Scientist: The target is a DUF1064 domain-containing protein from Phenylobacterium: MTRKFRNVPTEVDGVTFASRKEARRFGELRLLERAGEISELQIQPAFPLTVNGKLVCKYLADFAYQRGGVRVVEDVKSEITRKHPVYRIKNKLFRAVMGFEITEV
The starting binder is a nanobody, numbered sequentially along its chain: QVQLVESGGGLVQAGGSLRLSCVVSGSISSYISIGWYRQAPGKQRELVAAITFGGSILYVDSVKGRFTISKDNAKKTVYLQMNSLKPEDTADYFCNLELLRGYGEEVWGQGTQVTVSS

Backbone model:
Amino acid sequence: MTRKFRNVPTEVDGVTFASRKEARRFGELRLLERAGEISELQIQPAFPLTVNGKLVCKYLADFAYQRGGVRVVEDVKSEITRKHPVYRIKNKLFRAVMGFEITEV
Amino acid sequence: QVQLVESGGGLVQAGGSLRLSCVVSGSISSYISIGWYRQAPGKQRELVAAITFGGSILYVDSVKGRFTISKDNAKKTVYLQMNSLKPEDTADYFCNLELLRGYGEEVWGQGTQVTVSS
């Protein structure tokens, strides 16, 4: 578990989230999965970002899932974190490599 | 040890209303959600409505606008107000608590039957 974005960690019954906002989002997504509106919910998935056959970095998202046949990758980040240069670069690289945008929640 | 006890089911004519109650006894640590599921004869148990630990509420499409979930923390009770009932709502209704332990550990009530006649 990381402190890359300087959020206060929130632990819920043995599962550690970086913030209260992230923990709240998990509860919402878990219910959507139980309702059948999304599937394949992943917590803190890693996405290798490779350019010309070389691994540049891994993007650590907060959540990923399928909705209506479309893959959604979510970040639940504070405004301070979203302005951090490393985050912004990795976010732009994700779009360039993966061909779709991360949903910012 | 946590126990859930449902009440409020019964026979009602289409278009009518019922209010289900789920009383929670015992100590609850952290949880993902508390809510209502239903199971009609020959069908799988399905989510109806739930409240997350963080206070977010979800309704499945088939009940939106007709059912309302709420809770009273002082009474440790979760309610399901069911309005504009349809024969398709006929089912056993179960209270469920999903714990943030073992991913999917659950506590279930014994259920309360709702029968909606046409």
All structures and binding changes here are computed predictions, not measurements.

With methionine in place of Ser33 in CDR1, is the nanobody predicted to bind worse?

Colleague: Yes, worse. Ser33 rests against the target's Leu31, and methionine leaves no reliable pose. The longer side chain may not fit.

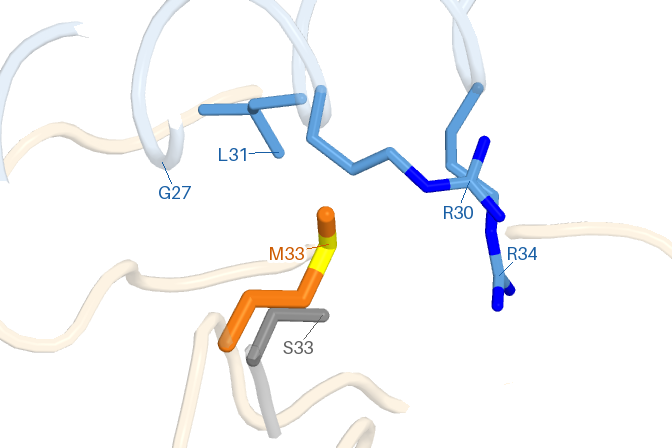
Methionine in place of Ser33 near Arg30 and Leu31, with the old side chain gray, the new one orange and target residues blue. Here and below, any dashes link polar atoms that lie close in one sampled model; the text goes by what most predictions agree on, which may be fewer bonds.

Scientist: Would tryptophan in place of Glu98 in CDR3 tighten or loosen the modelled grip?

Colleague: Neither, likely. Glu98 forms salt bridges with the target's Arg30 and Arg34. Tryptophan instead lies against both, plus Val12, Asp13, Gly27 and Leu31, while the pose shifts and some CDR2 contacts go. The new packing may offset those losses.

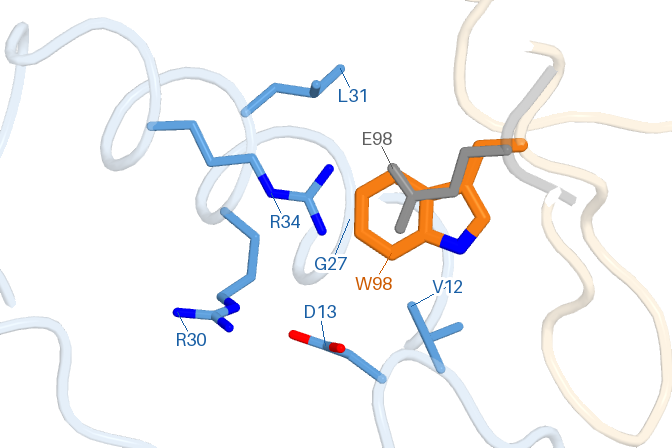
Tryptophan in place of Glu98 near Arg30, Leu31 and Arg34, with the old binder overlaid on the new pose.

Scientist: Claim: lysine in place of Tyr59 in CDR2, with isoleucine in place of Glu98, leaves predicted binding about equal. True or false?

Colleague: False; it is worse, with no dependable pose. Tyr59 has no lasting target contact. Isoleucine may forfeit the salt bridges without tryptophan's broad packing, but either mutation could be responsible.

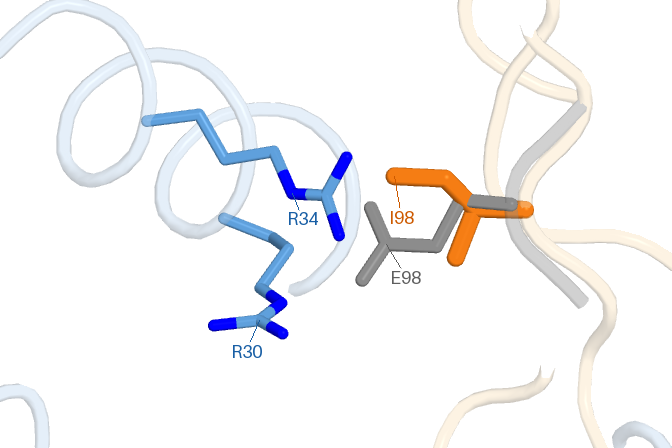
Isoleucine in place of Glu98 near Arg30 and Arg34, overlaid on the earlier pose.

Scientist: Is glutamine in place of Ser30 in CDR1 bad news for predicted binding?

Colleague: No, it's neutral. Neither residue keeps steady contact with the target, so the starting design remains the running best.

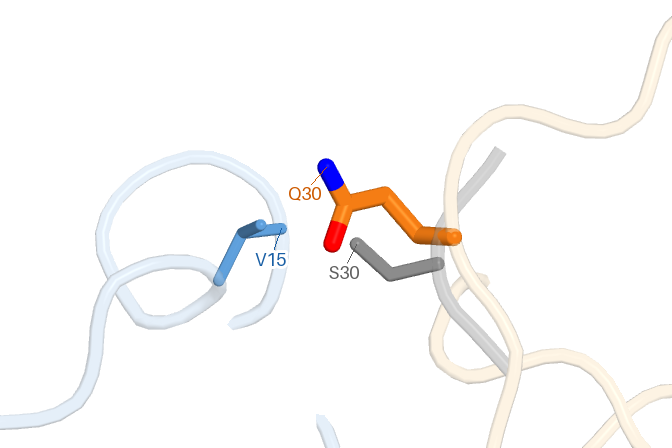
Glutamine in place of Ser30 near Val15, with the old binder overlaid on the new pose.

Scientist: Is methionine in place of Leu58 in CDR2 expected to make a worse binder?

Colleague: Yes. Leu58 nestles against the target's Leu31 and Leu32, whereas methionine yields no convincing pose. Both are hydrophobic, so leucine's shape probably matters.

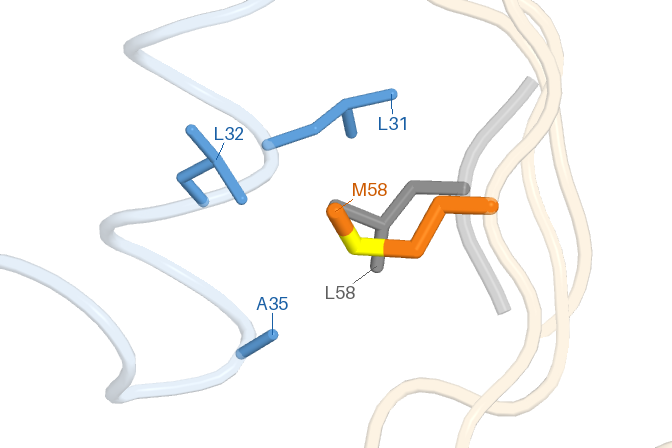
Methionine in place of Leu58 near Leu31, Leu32 and Ala35.

Scientist: Would glutamine in place of Gly102 in CDR3 tighten or loosen the predicted grip?

Colleague: Tighten it, and this becomes the running best. Glycine has no stable contact and glutamine only grazes the target's Asp13, so the contacts hardly explain the gain.

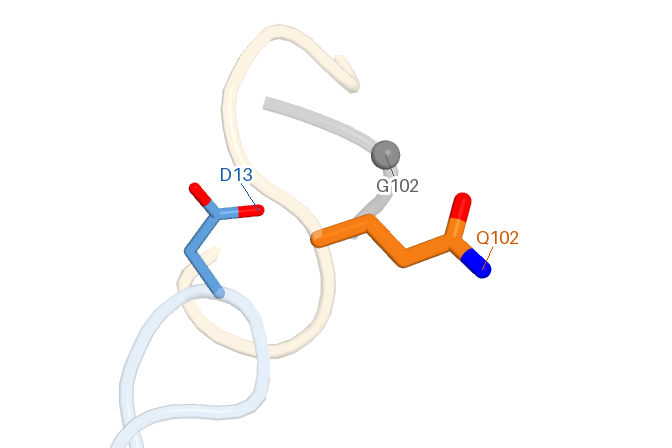
Glutamine in place of Gly102 near Asp13.

Scientist: Claim: aspartate in place of Glu106 in CDR3 matches the running best in predicted binding. True or false?

Colleague: False; it binds better and is carried forward. Both acids pair with the target's Arg34. The pose shifts, bringing framework Leu47 against Arg34, though also the binder's Arg101 near the like-charged target Arg30. The shorter acid may seat the binder more snugly.

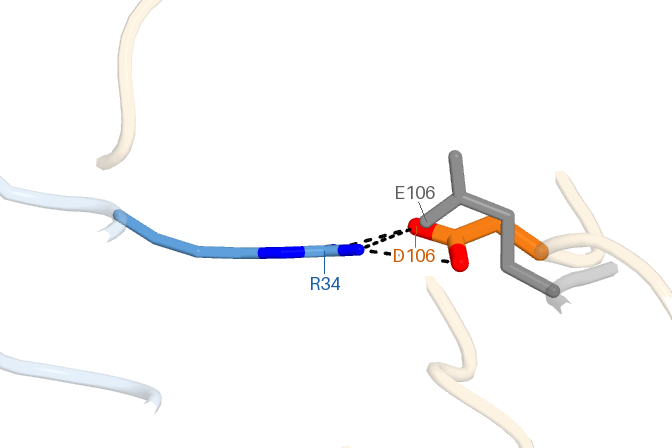
Aspartate in place of Glu106 beside Arg34.

Scientist: Is aspartate in place of Ser33 bad news in the predictions?

Colleague: Yes, binding suffers badly, and no credible pose emerges. Serine's spot against the target's Leu31 may have little room for a larger group, especially a charged one.

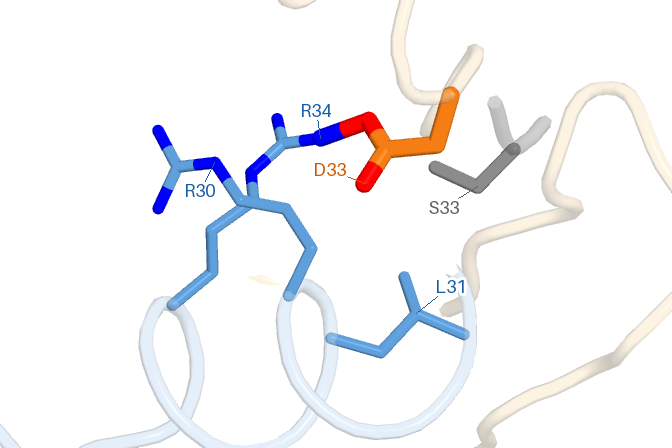
Aspartate in place of Ser33 near Arg30, Leu31 and Arg34.

Scientist: With lysine in place of Ser33 and serine in place of Gly54 in CDR2, is predicted binding worse?

Colleague: Yes, far worse, without a reliable pose. Gly54 only brushes the target's Arg24. Earlier steps make lysine crowding the target's Leu31 the likelier cause, but this step cannot separate the mutations.

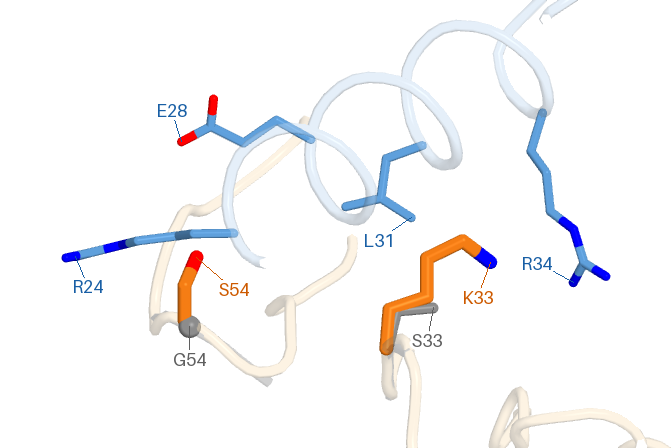
Lysine in place of Ser33 and serine in place of Gly54 near Arg24 and Leu31, overlaid on the earlier pose.

Scientist: Would tryptophan in place of Gly54, with arginine in place of Tyr103 in CDR3, tighten or loosen the modelled grip?

Colleague: Tighten it, giving a new running best. Where glycine offered almost nothing, Trp54 covers the target's Ala23, Arg24, Phe26 and Gly27, with a backbone hydrogen bond to Arg24. Tyr103 had no steady partner, but Arg103 forms a salt bridge and backbone hydrogen bond with the target's Asp13, bonds to Leu41's backbone, and lies along Phe26, Arg30 and Ile43.

The pose shifts, easing the binder's Ser33 off Leu31, Phe53 off Ala23 and Arg101 away from Arg30. Both mutations plausibly help by enlarging the interface, but neither can be credited alone.

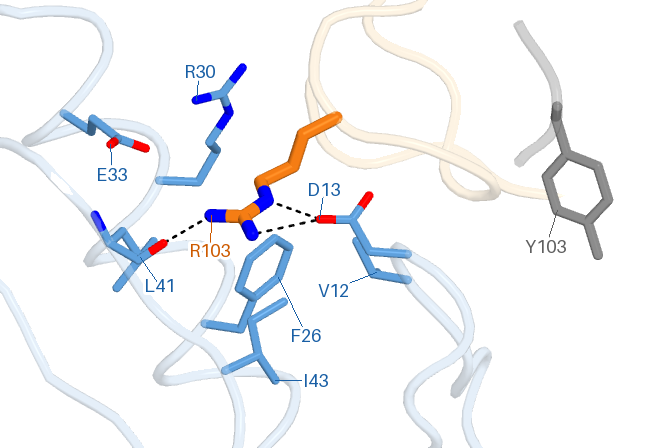
Arginine in place of Tyr103 near Asp13, Phe26, Arg30, Leu41 and Ile43, with the old binder overlaid on the new pose.

Scientist: Claim: glutamine in place of Leu58 is expected to bind about as well as the running best. True or false?

Colleague: False; it binds worse. Glutamine keeps the target's Leu31 but loses Leu32. A polar amide probably suits this greasy patch poorly.

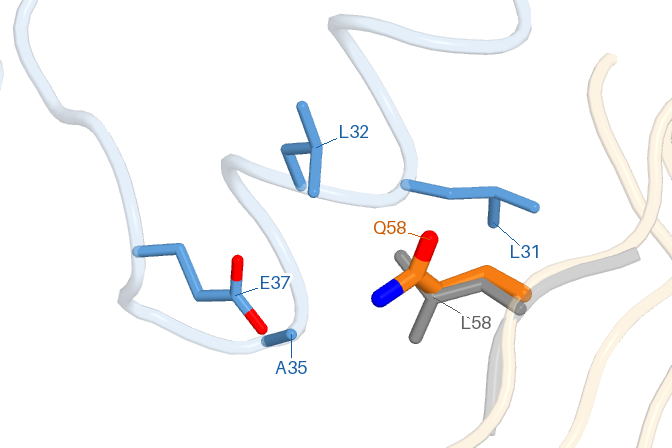
Glutamine in place of Leu58 near Leu31 and Leu32.

Scientist: Is leucine in place of Ser56 in CDR2, with phenylalanine in place of Leu58, bad news for modelled binding?

Colleague: Yes, very bad. Leu56 still touches the target's Glu28 but cannot make serine's hydrogen bond. Phe58 keeps the target's Leu32 and trades Leu31 for Ala35. The binder's Trp54 and Arg103 also lose contacts. Either mutation could drive the drop.

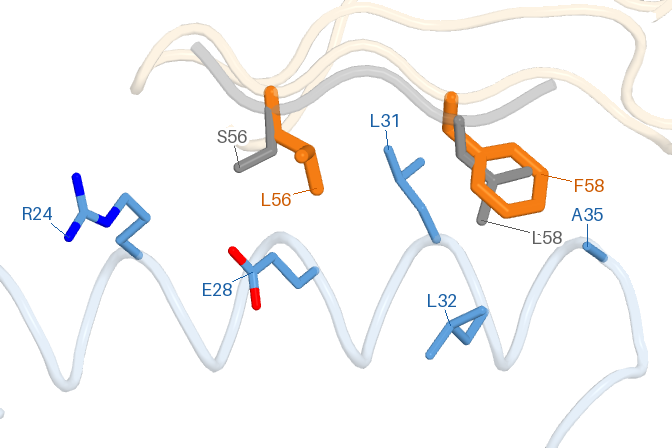
Phenylalanine in place of Leu58 and leucine in place of Ser56 near Glu28, Leu31, Leu32 and Ala35.

Scientist: Does arginine in place of Ala50 in CDR2 make a worse predicted binder?

Colleague: Yes. Alanine sits against the target's Leu31; arginine does too, but brings positive charge up to the target's Arg34. The pose shifts, and although the binder's Asn96 gains a hydrogen bond to Arg34, Leu47 loses its contact there. Repulsion and bulk are plausible causes.

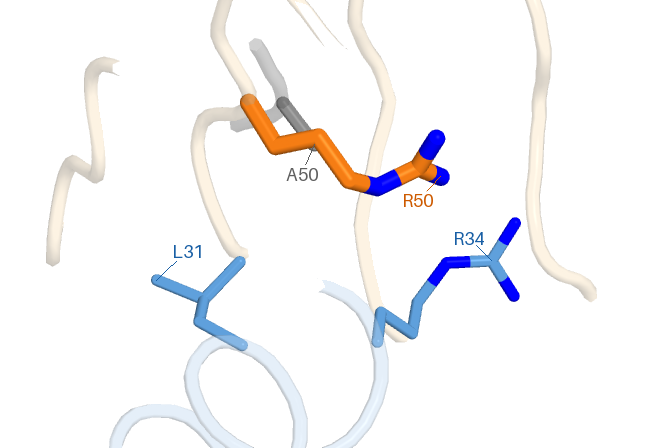
Arginine in place of Ala50 near Leu31 and Arg34.

Scientist: Would leucine in place of Ser33 tighten or loosen the computed grip?

Colleague: Loosen it greatly. Serine now just skims the target's Leu31, while leucine presses on both Leu31 and Arg30. The pose moves, making some new contacts but pulling the binder's Ala50 off Leu31 and Trp54 off Phe26. The added bulk seems to displace its neighbours.

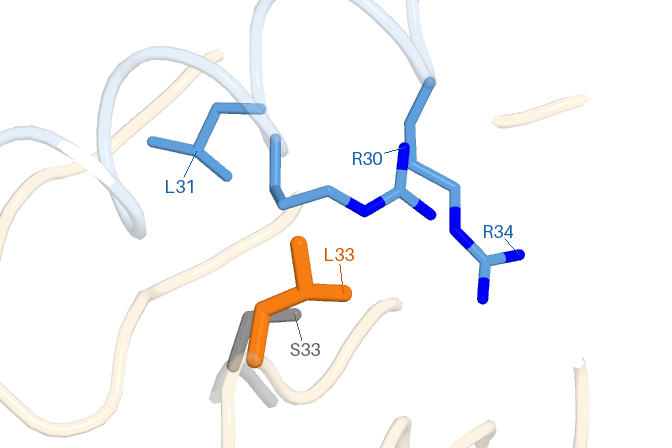
Leucine in place of Ser33 near Arg30 and Leu31.

Scientist: Claim: valine in place of Ser33 leaves predicted binding about equal. True or false?

Colleague: False; it is far worse. Valine meets the target's Leu31 more fully than serine, but the binder's Ala50 again loses that contact. Even a small increase in size appears costly here.

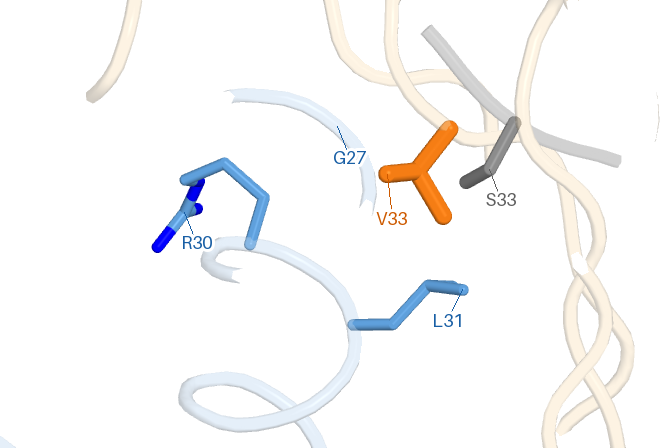
Valine in place of Ser33 near Gly27, Arg30 and Leu31.

Scientist: Is threonine in place of Gly55 in CDR2 bad news for predicted binding?

Colleague: No, it makes little difference, and the running best stands. Glycine hardly reaches the target's Arg24 and threonine holds no contact, so little seems at stake.

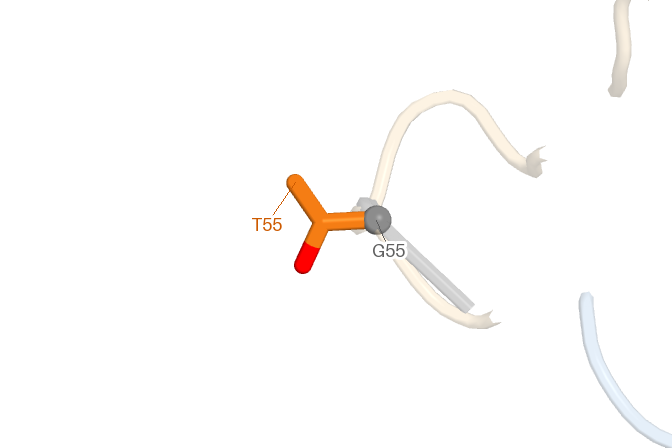
Threonine in place of Gly55, with no target residue close enough to draw.

Scientist: Is phenylalanine in place of Thr52 in CDR2 expected to bind worse?

Colleague: Yes, much worse. Threonine fits against Gly27 and Leu31 on the target's helix, while phenylalanine gives no trustworthy pose. The ring is probably too large.

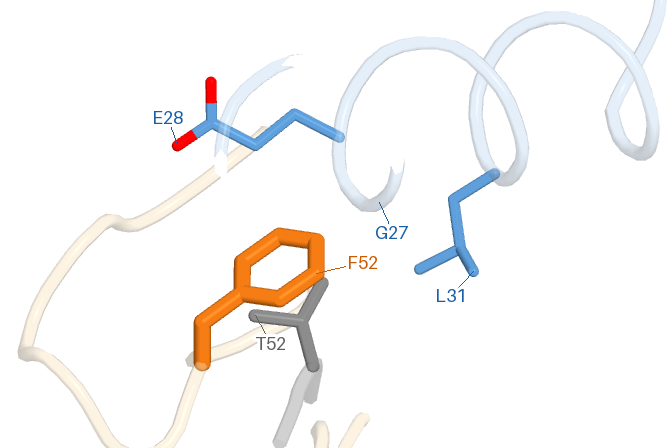
Phenylalanine in place of Thr52 near Gly27, Glu28 and Leu31.

Scientist: Would leucine in place of Ile32 in CDR1, with aspartate in place of Asn96 in CDR3, tighten or loosen the predicted grip?

Colleague: Loosen it. Leu32 keeps isoleucine's contacts with the target's Phe26 and Arg30 and adds Gly27. Asp96 turns a glancing contact with the target's Arg34 into a salt bridge. Yet the binder's Leu47 leaves Arg34 and Trp54 leaves Phe26. Those losses may outweigh the gains, though neither mutation is isolated.

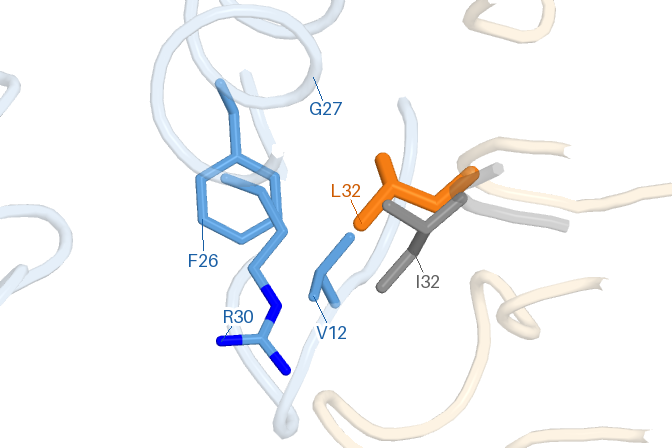
Leucine in place of Ile32 near Phe26, Gly27 and Arg30.

Scientist: Which design is best overall?

Colleague: The one carrying Trp54, Gln102, Arg103 and Asp106. It is predicted to bind far better than the start, with moderate confidence in its interface: QVQLVESGGGLVQAGGSLRLSCVVSGSISSYISIGWYRQAPGKQRELVAAITFWGSILYVDSVKGRFTISKDNAKKTVYLQMNSLKPEDTADYFCNLELLRQRGEDVWGQGTQVTVSS

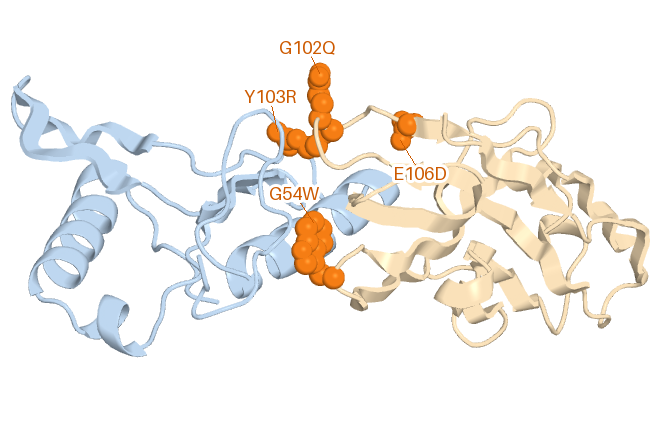
The final complex, with the target pale blue, the binder pale orange and the changed side chains as orange spheres.

Scientist: What does this target want from a binder?

Colleague: The predictions favor a close fit along its helix from Ala23 to Ala35. The binder's compact Ala50 and Thr52 meet Leu31, its Leu58 covers Leu31 and Leu32, and its Ser56 hydrogen-bonds to Glu28. The target's Arg30 and Arg34 suit acids at binder positions 98 and 106, preferably aspartate at 106, though tryptophan is tolerated at 98.

They also favor an aromatic Trp54 over the helix together with a positive Arg103 reaching the target's Asp13 loop, plus glutamine at 102. They disfavor anything larger than serine at 33, bulk at 52, arginine at 50 and replacing Leu58. Added contacts tend not to pay when they dislodge existing packing on the target's Leu31, Phe26 or Arg34.